The target was a helix-turn-helix domain-containing protein from Burkholderiales.

Target sequence: MSASKPIVTSAIEAAGGPSVVARRLKVSVQAACFWRDGERLFPEKHGAELESACGGKYTRKDMWPDEWQTIWPELGEPEPVTQAGAL

Starting nanobody, numbered sequentially: QVQLVESGGGLVQAGGSLRLSCVVSGSIDNVILQGWYRQAPGKQRELVAAIVRHDVIFYVDSVKGRFTISKDNAKKTVYLQMNSLKPEDTADYFCNLHEGGYGTLNVWGQGTQVTVSS

The two are predicted to dock like this:
């Protein structure tokens, strides 16, 4: 499954650039630069941390628009329902 | 609800130009990405160009300097100006819109064929 390169690039820039992302994600600056430049696919395991690093400006749903339901089915769950008898 | 309709495809000689249009209908809020993708027979759909949140414009390396993505918010239309066309640009071109938020939507158009003859 491959992340959206344009959205990953935008998320890295919104987080403060490759050096900031590398520090937050505990990866090399070179890896973060490859992701920013679209030269390497951004891995799913770092999705939540990049989302947090950019303050939620770009979410995992945004980064994997076609695949997020498979990768994180919990993100499709409605809020716990107080309306059990509403329908 | 949100629908995308592409137009402007066709047959053109190598070195020629085409301009694709993508009209957005319906209510759109919190647009994260508007872009163009293409798919040649037997290949996977690939990104061509995108606008992310009105700020960042992306192009795949093979089209840089030849293609220009733009939008007209008043007409709710996204354009792809394709210059210096090559036979390898031959594909179905699809407009895409990704709307963020709780009800996240990823919408595709029906596609418009571009054929570049050598």
């Amino acid at each position: 499954m491959s992340a959206s390169k344009p959205i990953v690039t935008s998320a890295i820039e919104a987080a403060g650039g490759p050096s900031v992302v590398a520090r937050r994600l505990k990866v090399s600056v070179q890896a973060a630069c490859f992701w920013r430049d679209g030269e390497r696919l951004f891995p799913e395991k770092h999705g939540a941390e990049l989302e947090s690093a950019c303050g939620g400006k770009y979410t995992r749903k945004d980064m994997w628009p076609d695949e997020w339901q498979t990768i994180w089915p919990e993100l499709g769950e409605p809020e716990p329902v107080t309306q059990a008898g509403a329908l | 609800q949100v629908q995308l309709v592409e137009s402007g495809g066709g047959l053109v000689q190598a070195g020629g130009s085409l301009r694709l249009s993508c009209v957005v209908s319906g209510s759109i809020d919190n647009v994260i990405l508007q872009g163009w993708y293409r798919q040649a027979p037997g290949k996977q759909r690939e990104l061509v160009a995108a606008i992310v949140r009105h700020d960042v414009i992306f192009y795949v390396d093979s089209v840089k300097g030849r293609f220009t993505i733009s939008k007209d918010n008043a007409k709710k239309t996204v354009y792809l100006q394709m210059n210096s066309l090559k036979p390898e640009d031959t594909a179905d071109y699809f407009c895409n819109l990704h709307e963020g938020g709780y009800g996240t939507l990823n919408v595709w158009g029906q596609g418009t064929q571009v054929t570049v003859s050598s």

None of these binders was made or assayed, and all structures and effects on binding are predictions.

H98Y/Y102Q/N106Y, in CDR3, was predicted to bind worse than the starting nanobody. The binder's H98 had hydrogen-bonded to target D62, and its N106 to target D66, while Y102 only grazed the target. Losing those bonds to acidic residues may have been costly, but the variant could not be placed reliably and no single swap could be blamed.

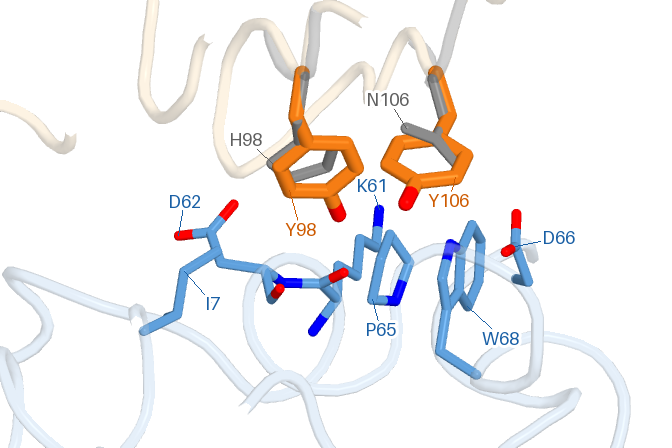
H98Y and N106Y laid onto the earlier pose near target D62, P65 and D66, with old side chains gray, new ones orange and target residues blue. The close-ups each come from a single predicted structure, whose polar contacts are dashed; the text goes by what most predictions agree on, which may be fewer bonds.

The design L33F/D55I/V56I was predicted to bind far worse than the start. L33, in CDR1, had rested against target P6 and I7, whereas the two CDR2 residues made little or no contact. A rigid aromatic ring may have fitted poorly in place of leucine, although the uncertain pose and accompanying swaps left this unresolved.

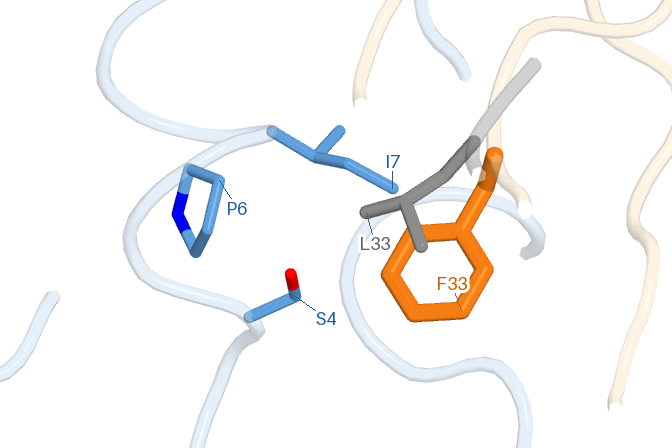
L33F beside target S4, P6 and I7.

R53W, in CDR2, also gave worse predicted binding. The arginine had lain against target Y58, and no dependable pose emerged with tryptophan. A long, flexible side chain may suit this spot better than a broad ring.

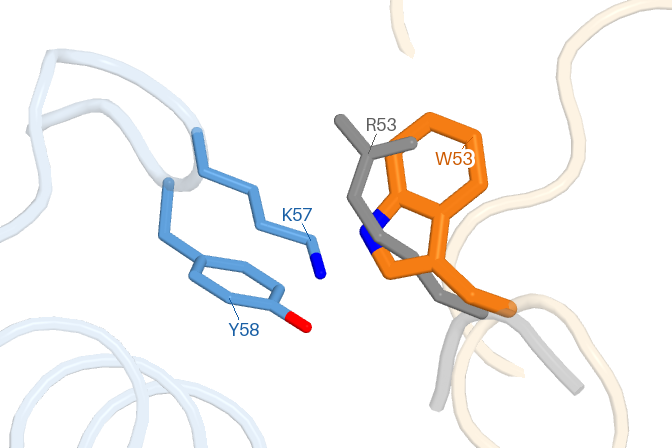
R53W beside target K57 and Y58.

With V52W/F58K/T104I, predicted binding was far worse. In CDR2, V52 had contacted target P6 and Y58, and F58 had covered target P6 and T9; T104, in CDR3, had leaned on target K61. Added bulk and charge around the nonpolar proline were plausible causes, but the new pose was unreliable.

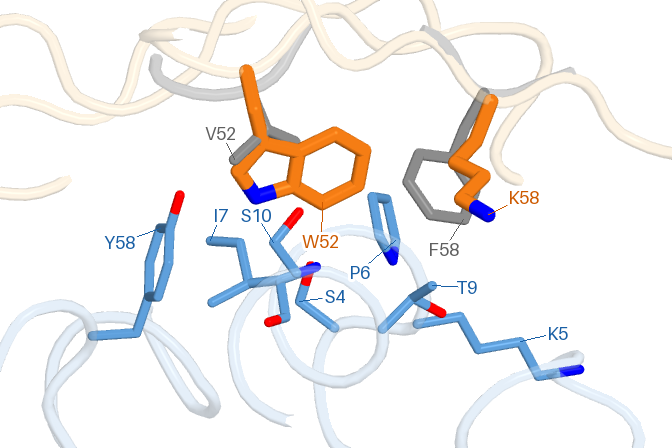
V52W and F58K laid onto the earlier pose near target P6, T9 and Y58.

The CDR1 swap I32N was predicted to bind worse. Isoleucine had nestled among target I7, Y58 and D62, and the asparagine variant found no convincing placement. A polar amide was probably a poor substitute against the isoleucine and tyrosine of that patch.

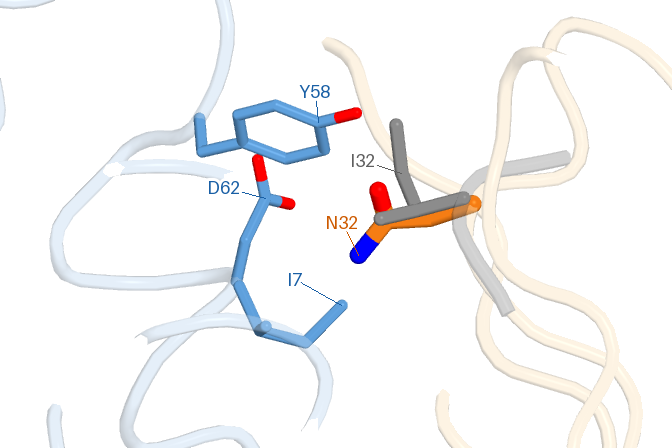
I32N beside target I7, Y58 and D62.

G103T, in CDR3, was predicted to bind better than the start and became the best design so far. Neither glycine nor threonine touched the target consistently, but the backbone of neighbouring Y102 gained a hydrogen bond to target K61. Threonine allows fewer backbone conformations than glycine and may have steadied the loop.

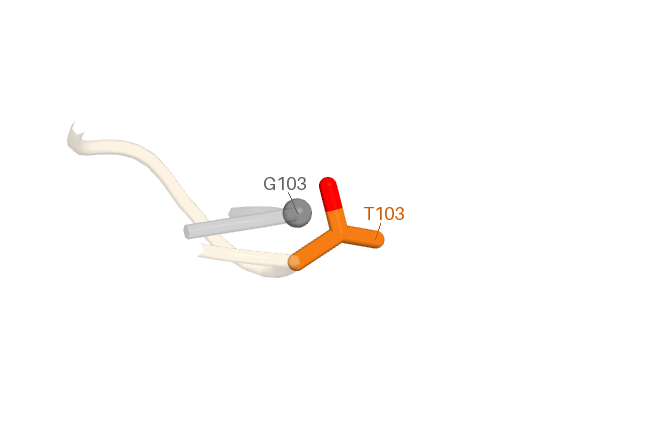
G103T, with no target residue close enough to be drawn.

Adding G100F to that design made predicted binding far worse. This CDR3 glycine had just brushed target D62, and with phenylalanine the complex could not be modelled with confidence. The ring may have lacked room, or the loop may have needed a shape that glycine adopts easily.

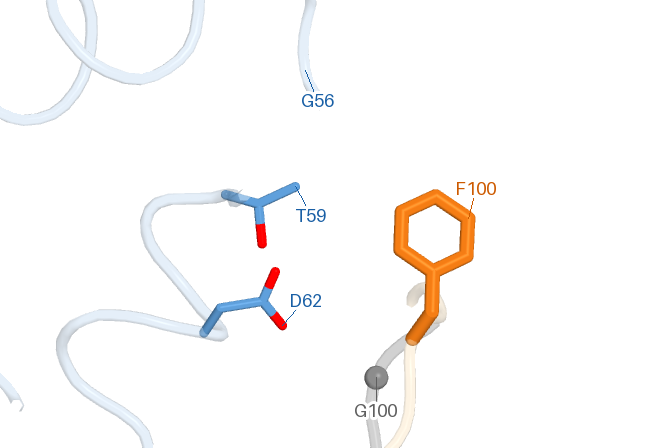
G100F beside target G56, T59 and D62.

L33E was predicted to bind worse than the G103T design. Glutamate kept the contact with target I7 and formed a hydrogen bond to target S4, but gave up leucine's contact with target P6. The new bond apparently did not make up for putting a charge on a nonpolar surface.

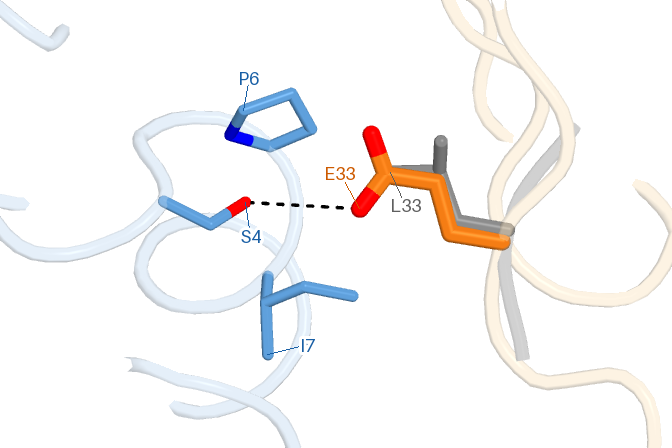
L33E beside target S4, P6 and I7.

The CDR2 design D55G/V56P/F58W was predicted to bind better, and these swaps joined G103T in the best design so far. P56 settled against target S10, which valine had only skimmed, and W58 reached target K5 as well as P6. G55 lightly touched the target, where aspartate had made no lasting contact. The binder's R53 exchanged its contacts with target K57 for a backbone hydrogen bond to target Y58, and Y102 bonded to the backbone of target E77, while I32 lost target I7. The loop seemed to have reseated, though this comparison could not apportion the credit.

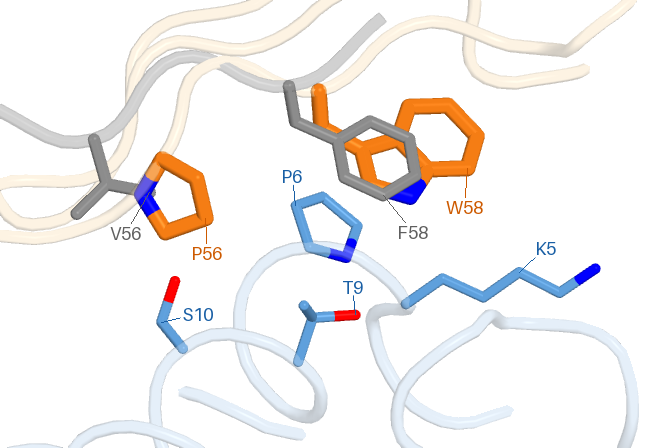
F58W and V56P beside target K5, P6, T9 and S10.

On this new background, G100L was predicted to bind far worse. Glycine's faint contact with target D62 again gave way to an uncertain pose. Since leucine fared like phenylalanine, the difficulty probably lay in bulk or lost backbone freedom, whether or not a ring was present.

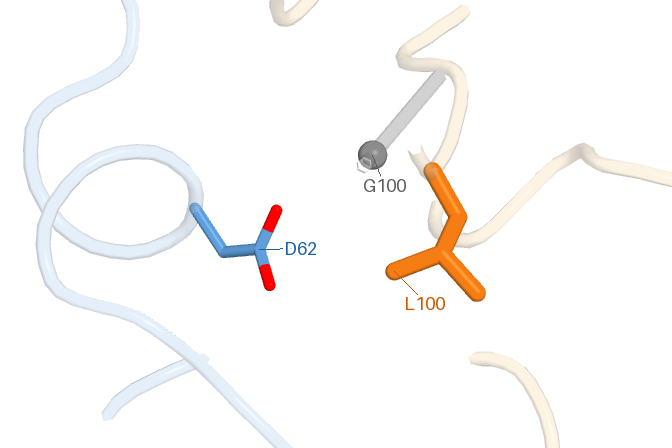
G100L beside target D62.

L33E, repeated with the altered CDR2, gave far worse predicted binding than the best design so far. Glutamate again bonded to target S4 and kept I7 while losing P6, and the binder's V52 gained contact with target I7. These contacts did not explain why the penalty was larger this time.

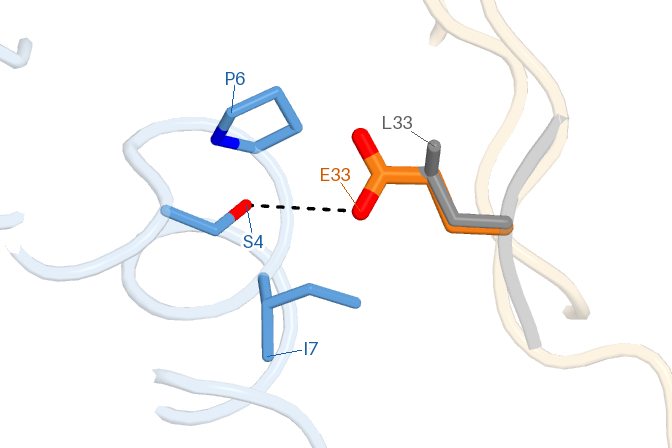
L33E in the newer background, beside target S4, P6 and I7.

The design with L33G was predicted to bind worse. Glycine made no stable contact, so leucine's hold on target P6 and I7 was gone, although the binder's V52 picked up I7. Together with the glutamate results, this suggested that position 33 needed a nonpolar side chain covering both residues.

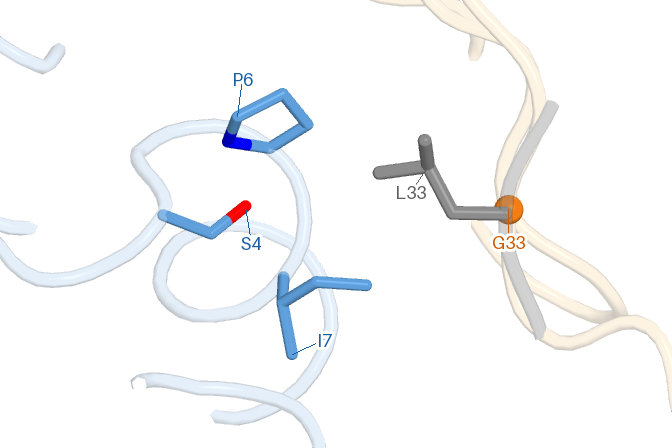
L33G beside target S4, P6 and I7.

Predicted binding was far worse with T104M. Threonine had touched target K61 and, in this background, hydrogen-bonded to target W68; methionine kept only the K61 contact. The binder's Y102 also lost its bonds to target K61 and E77, suggesting that the longer side chain, with no hydroxyl, had disturbed the adjoining stretch of CDR3.

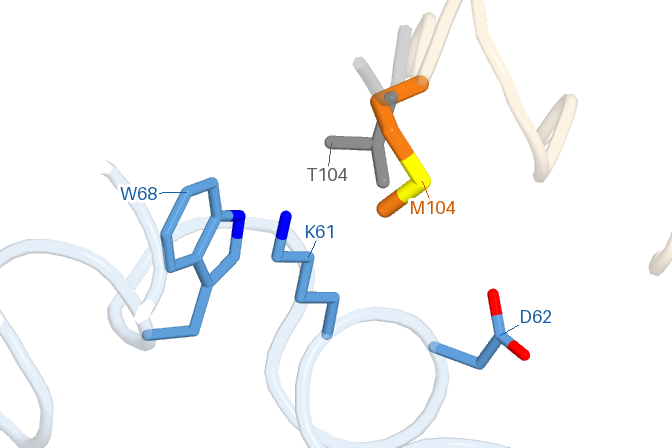
T104M beside target K61, D62 and W68.

Y102G was predicted to bind worse. Tyrosine had lain against target P78 and bonded to the backbone of target E77, while its own backbone bonded to target K61. Glycine retained none of this. The loss of even the backbone bond suggested that the side chain helped hold the loop in place.

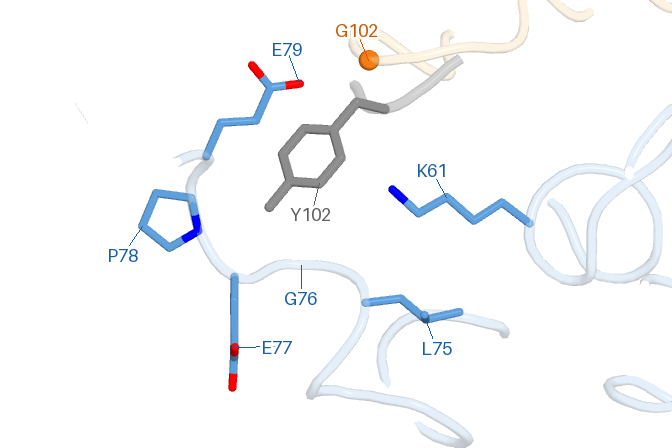
Y102G beside target K61, E77, P78 and E79.

The swap P56T led to worse predicted binding. Threonine only grazed target S10, where proline had sat firmly. The binder's R53 traded its backbone bond to target Y58 for the earlier bond to target K57, and I32 regained target I7. This partial return to the old arrangement suggested that proline's rigid ring helped shape CDR2.

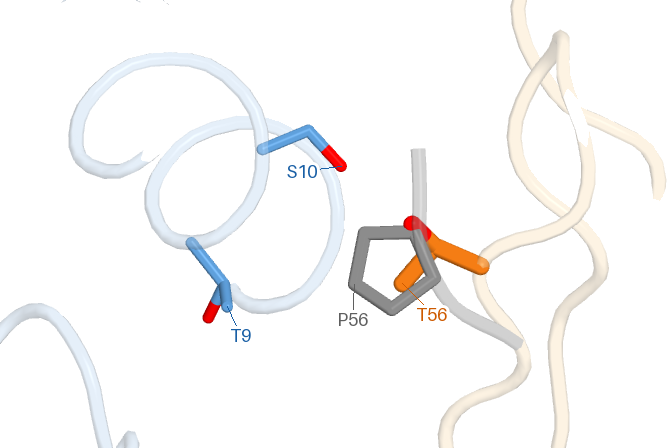
P56T beside target T9 and S10.

I28T, in CDR1, was predicted to bind better and was carried forward into the best design so far. Neither residue made sustained contact with the target, and the only gain was between the binder's V52 and target I7. That contact had also appeared in designs that fared worse, so it did not by itself explain the result.

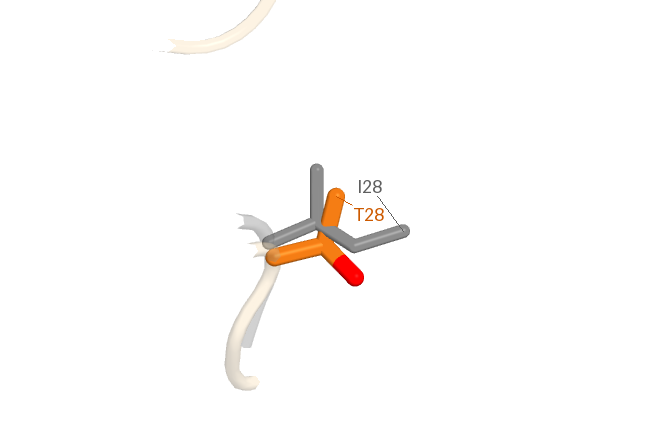
I28T, with no target residue near enough to be drawn.

Against the design carrying I28T, G55I/W58Y/N106M was predicted to bind far worse. I55 reached target P6, T9 and S10, but the binder's new Y58 held only target P6, losing K5. M106 replaced a hydrogen bond to target D66 with contact to target P65. The binder's I32 and R53 gained interactions, while A50 lost target P6 and V52 lost target I7 and Y58. Isoleucine may have wedged CDR2 away from its seat, though the swaps were not separated.

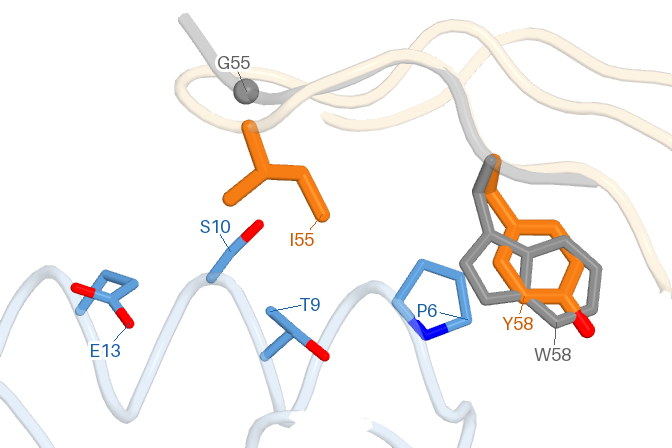
G55I and W58Y near target P6, T9 and S10, with the old binder laid onto the new pose.

Restoring the original aspartate with G55D gave worse predicted binding. Glycine's light contacts with target S10 and Y58 disappeared, as did the P56 contact with target S10 and the R53 backbone bond to target Y58. Target I7 passed from the binder's V52 to I32. This isolated a benefit of glycine, which probably let the loop turn close to the target.

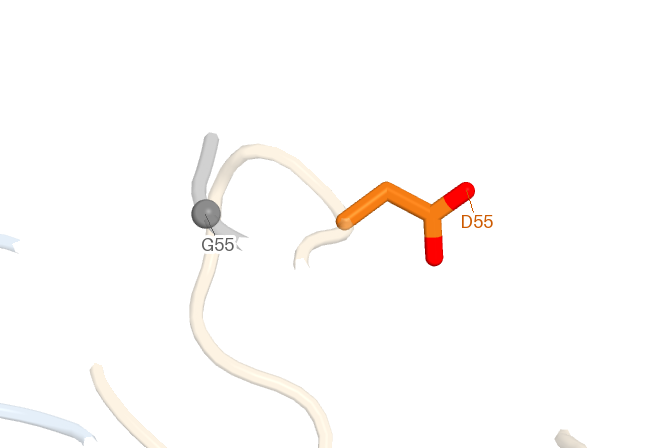
G55D, with the old binder laid onto the new pose and no target residue close enough to be drawn.

H54R/G100H/T104F was predicted to bind far worse. In CDR2, R54 lost the backbone bond that histidine had made to target Y58. H100 touched target T59 and bonded to D62, and F104 spread across target K61, P65 and W68. However, the binder's H98 lost its own bond to target D62, and Y102 lost its bonds to target K61 and E77. The larger residues seemed to gain contacts at the expense of established ones, though none could be singled out.

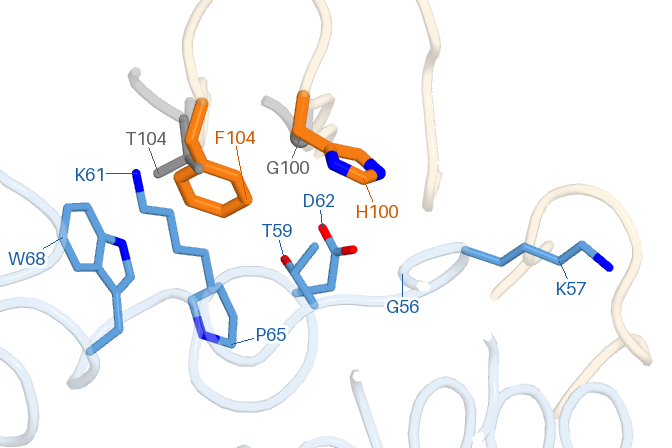
T104F and G100H beside target T59, K61, D62, P65 and W68.

The best design overall carried I28T/D55G/V56P/F58W/G103T. It was predicted to bind far better than the start, with moderate confidence in the modelled interface.

Final sequence: QVQLVESGGGLVQAGGSLRLSCVVSGSTDNVILQGWYRQAPGKQRELVAAIVRHGPIWYVDSVKGRFTISKDNAKKTVYLQMNSLKPEDTADYFCNLHEGGYTTLNVWGQGTQVTVSS

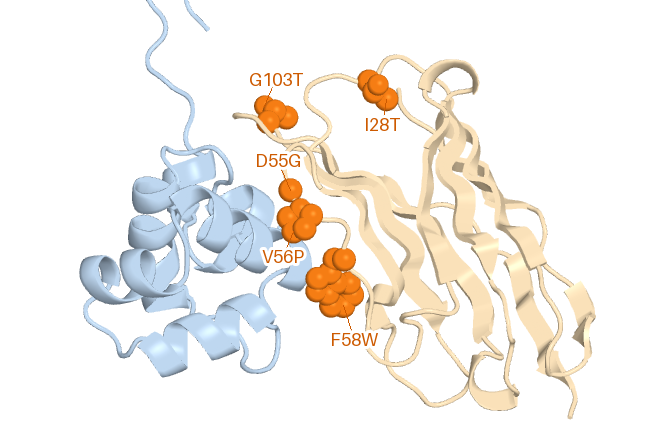
The final complex, with the target pale blue, the binder pale orange and side chains that differ from the start shown as orange spheres.

The predictions favored nonpolar cover for target P6, I7 and Y58, supplied by the binder's I32, L33, A50, V52 and W58 and by framework L47. In CDR2 they favored glycine at 55 and proline at 56, with proline against target S10 and the backbones of R53 and H54 bonded to target Y58. In CDR3, the preferred arrangement had H98 and N106 bonded to target D62 and D66, Y102 bonded to target K61 and E77, and a small threonine at 104 against target K61. Threonines at 28 and 103 helped without steady contact of their own. The roles of W58, H54, H98 and N106 were less certain, as they changed only alongside other swaps.

The predictions disfavored a polar residue at 32, a charge or a missing side chain at 33, tryptophan at 53, removal of the tyrosine at 102, and larger side chains at 55, 100 or 104. Extra contacts were generally unhelpful when they came at the cost of the existing packing and hydrogen bonds.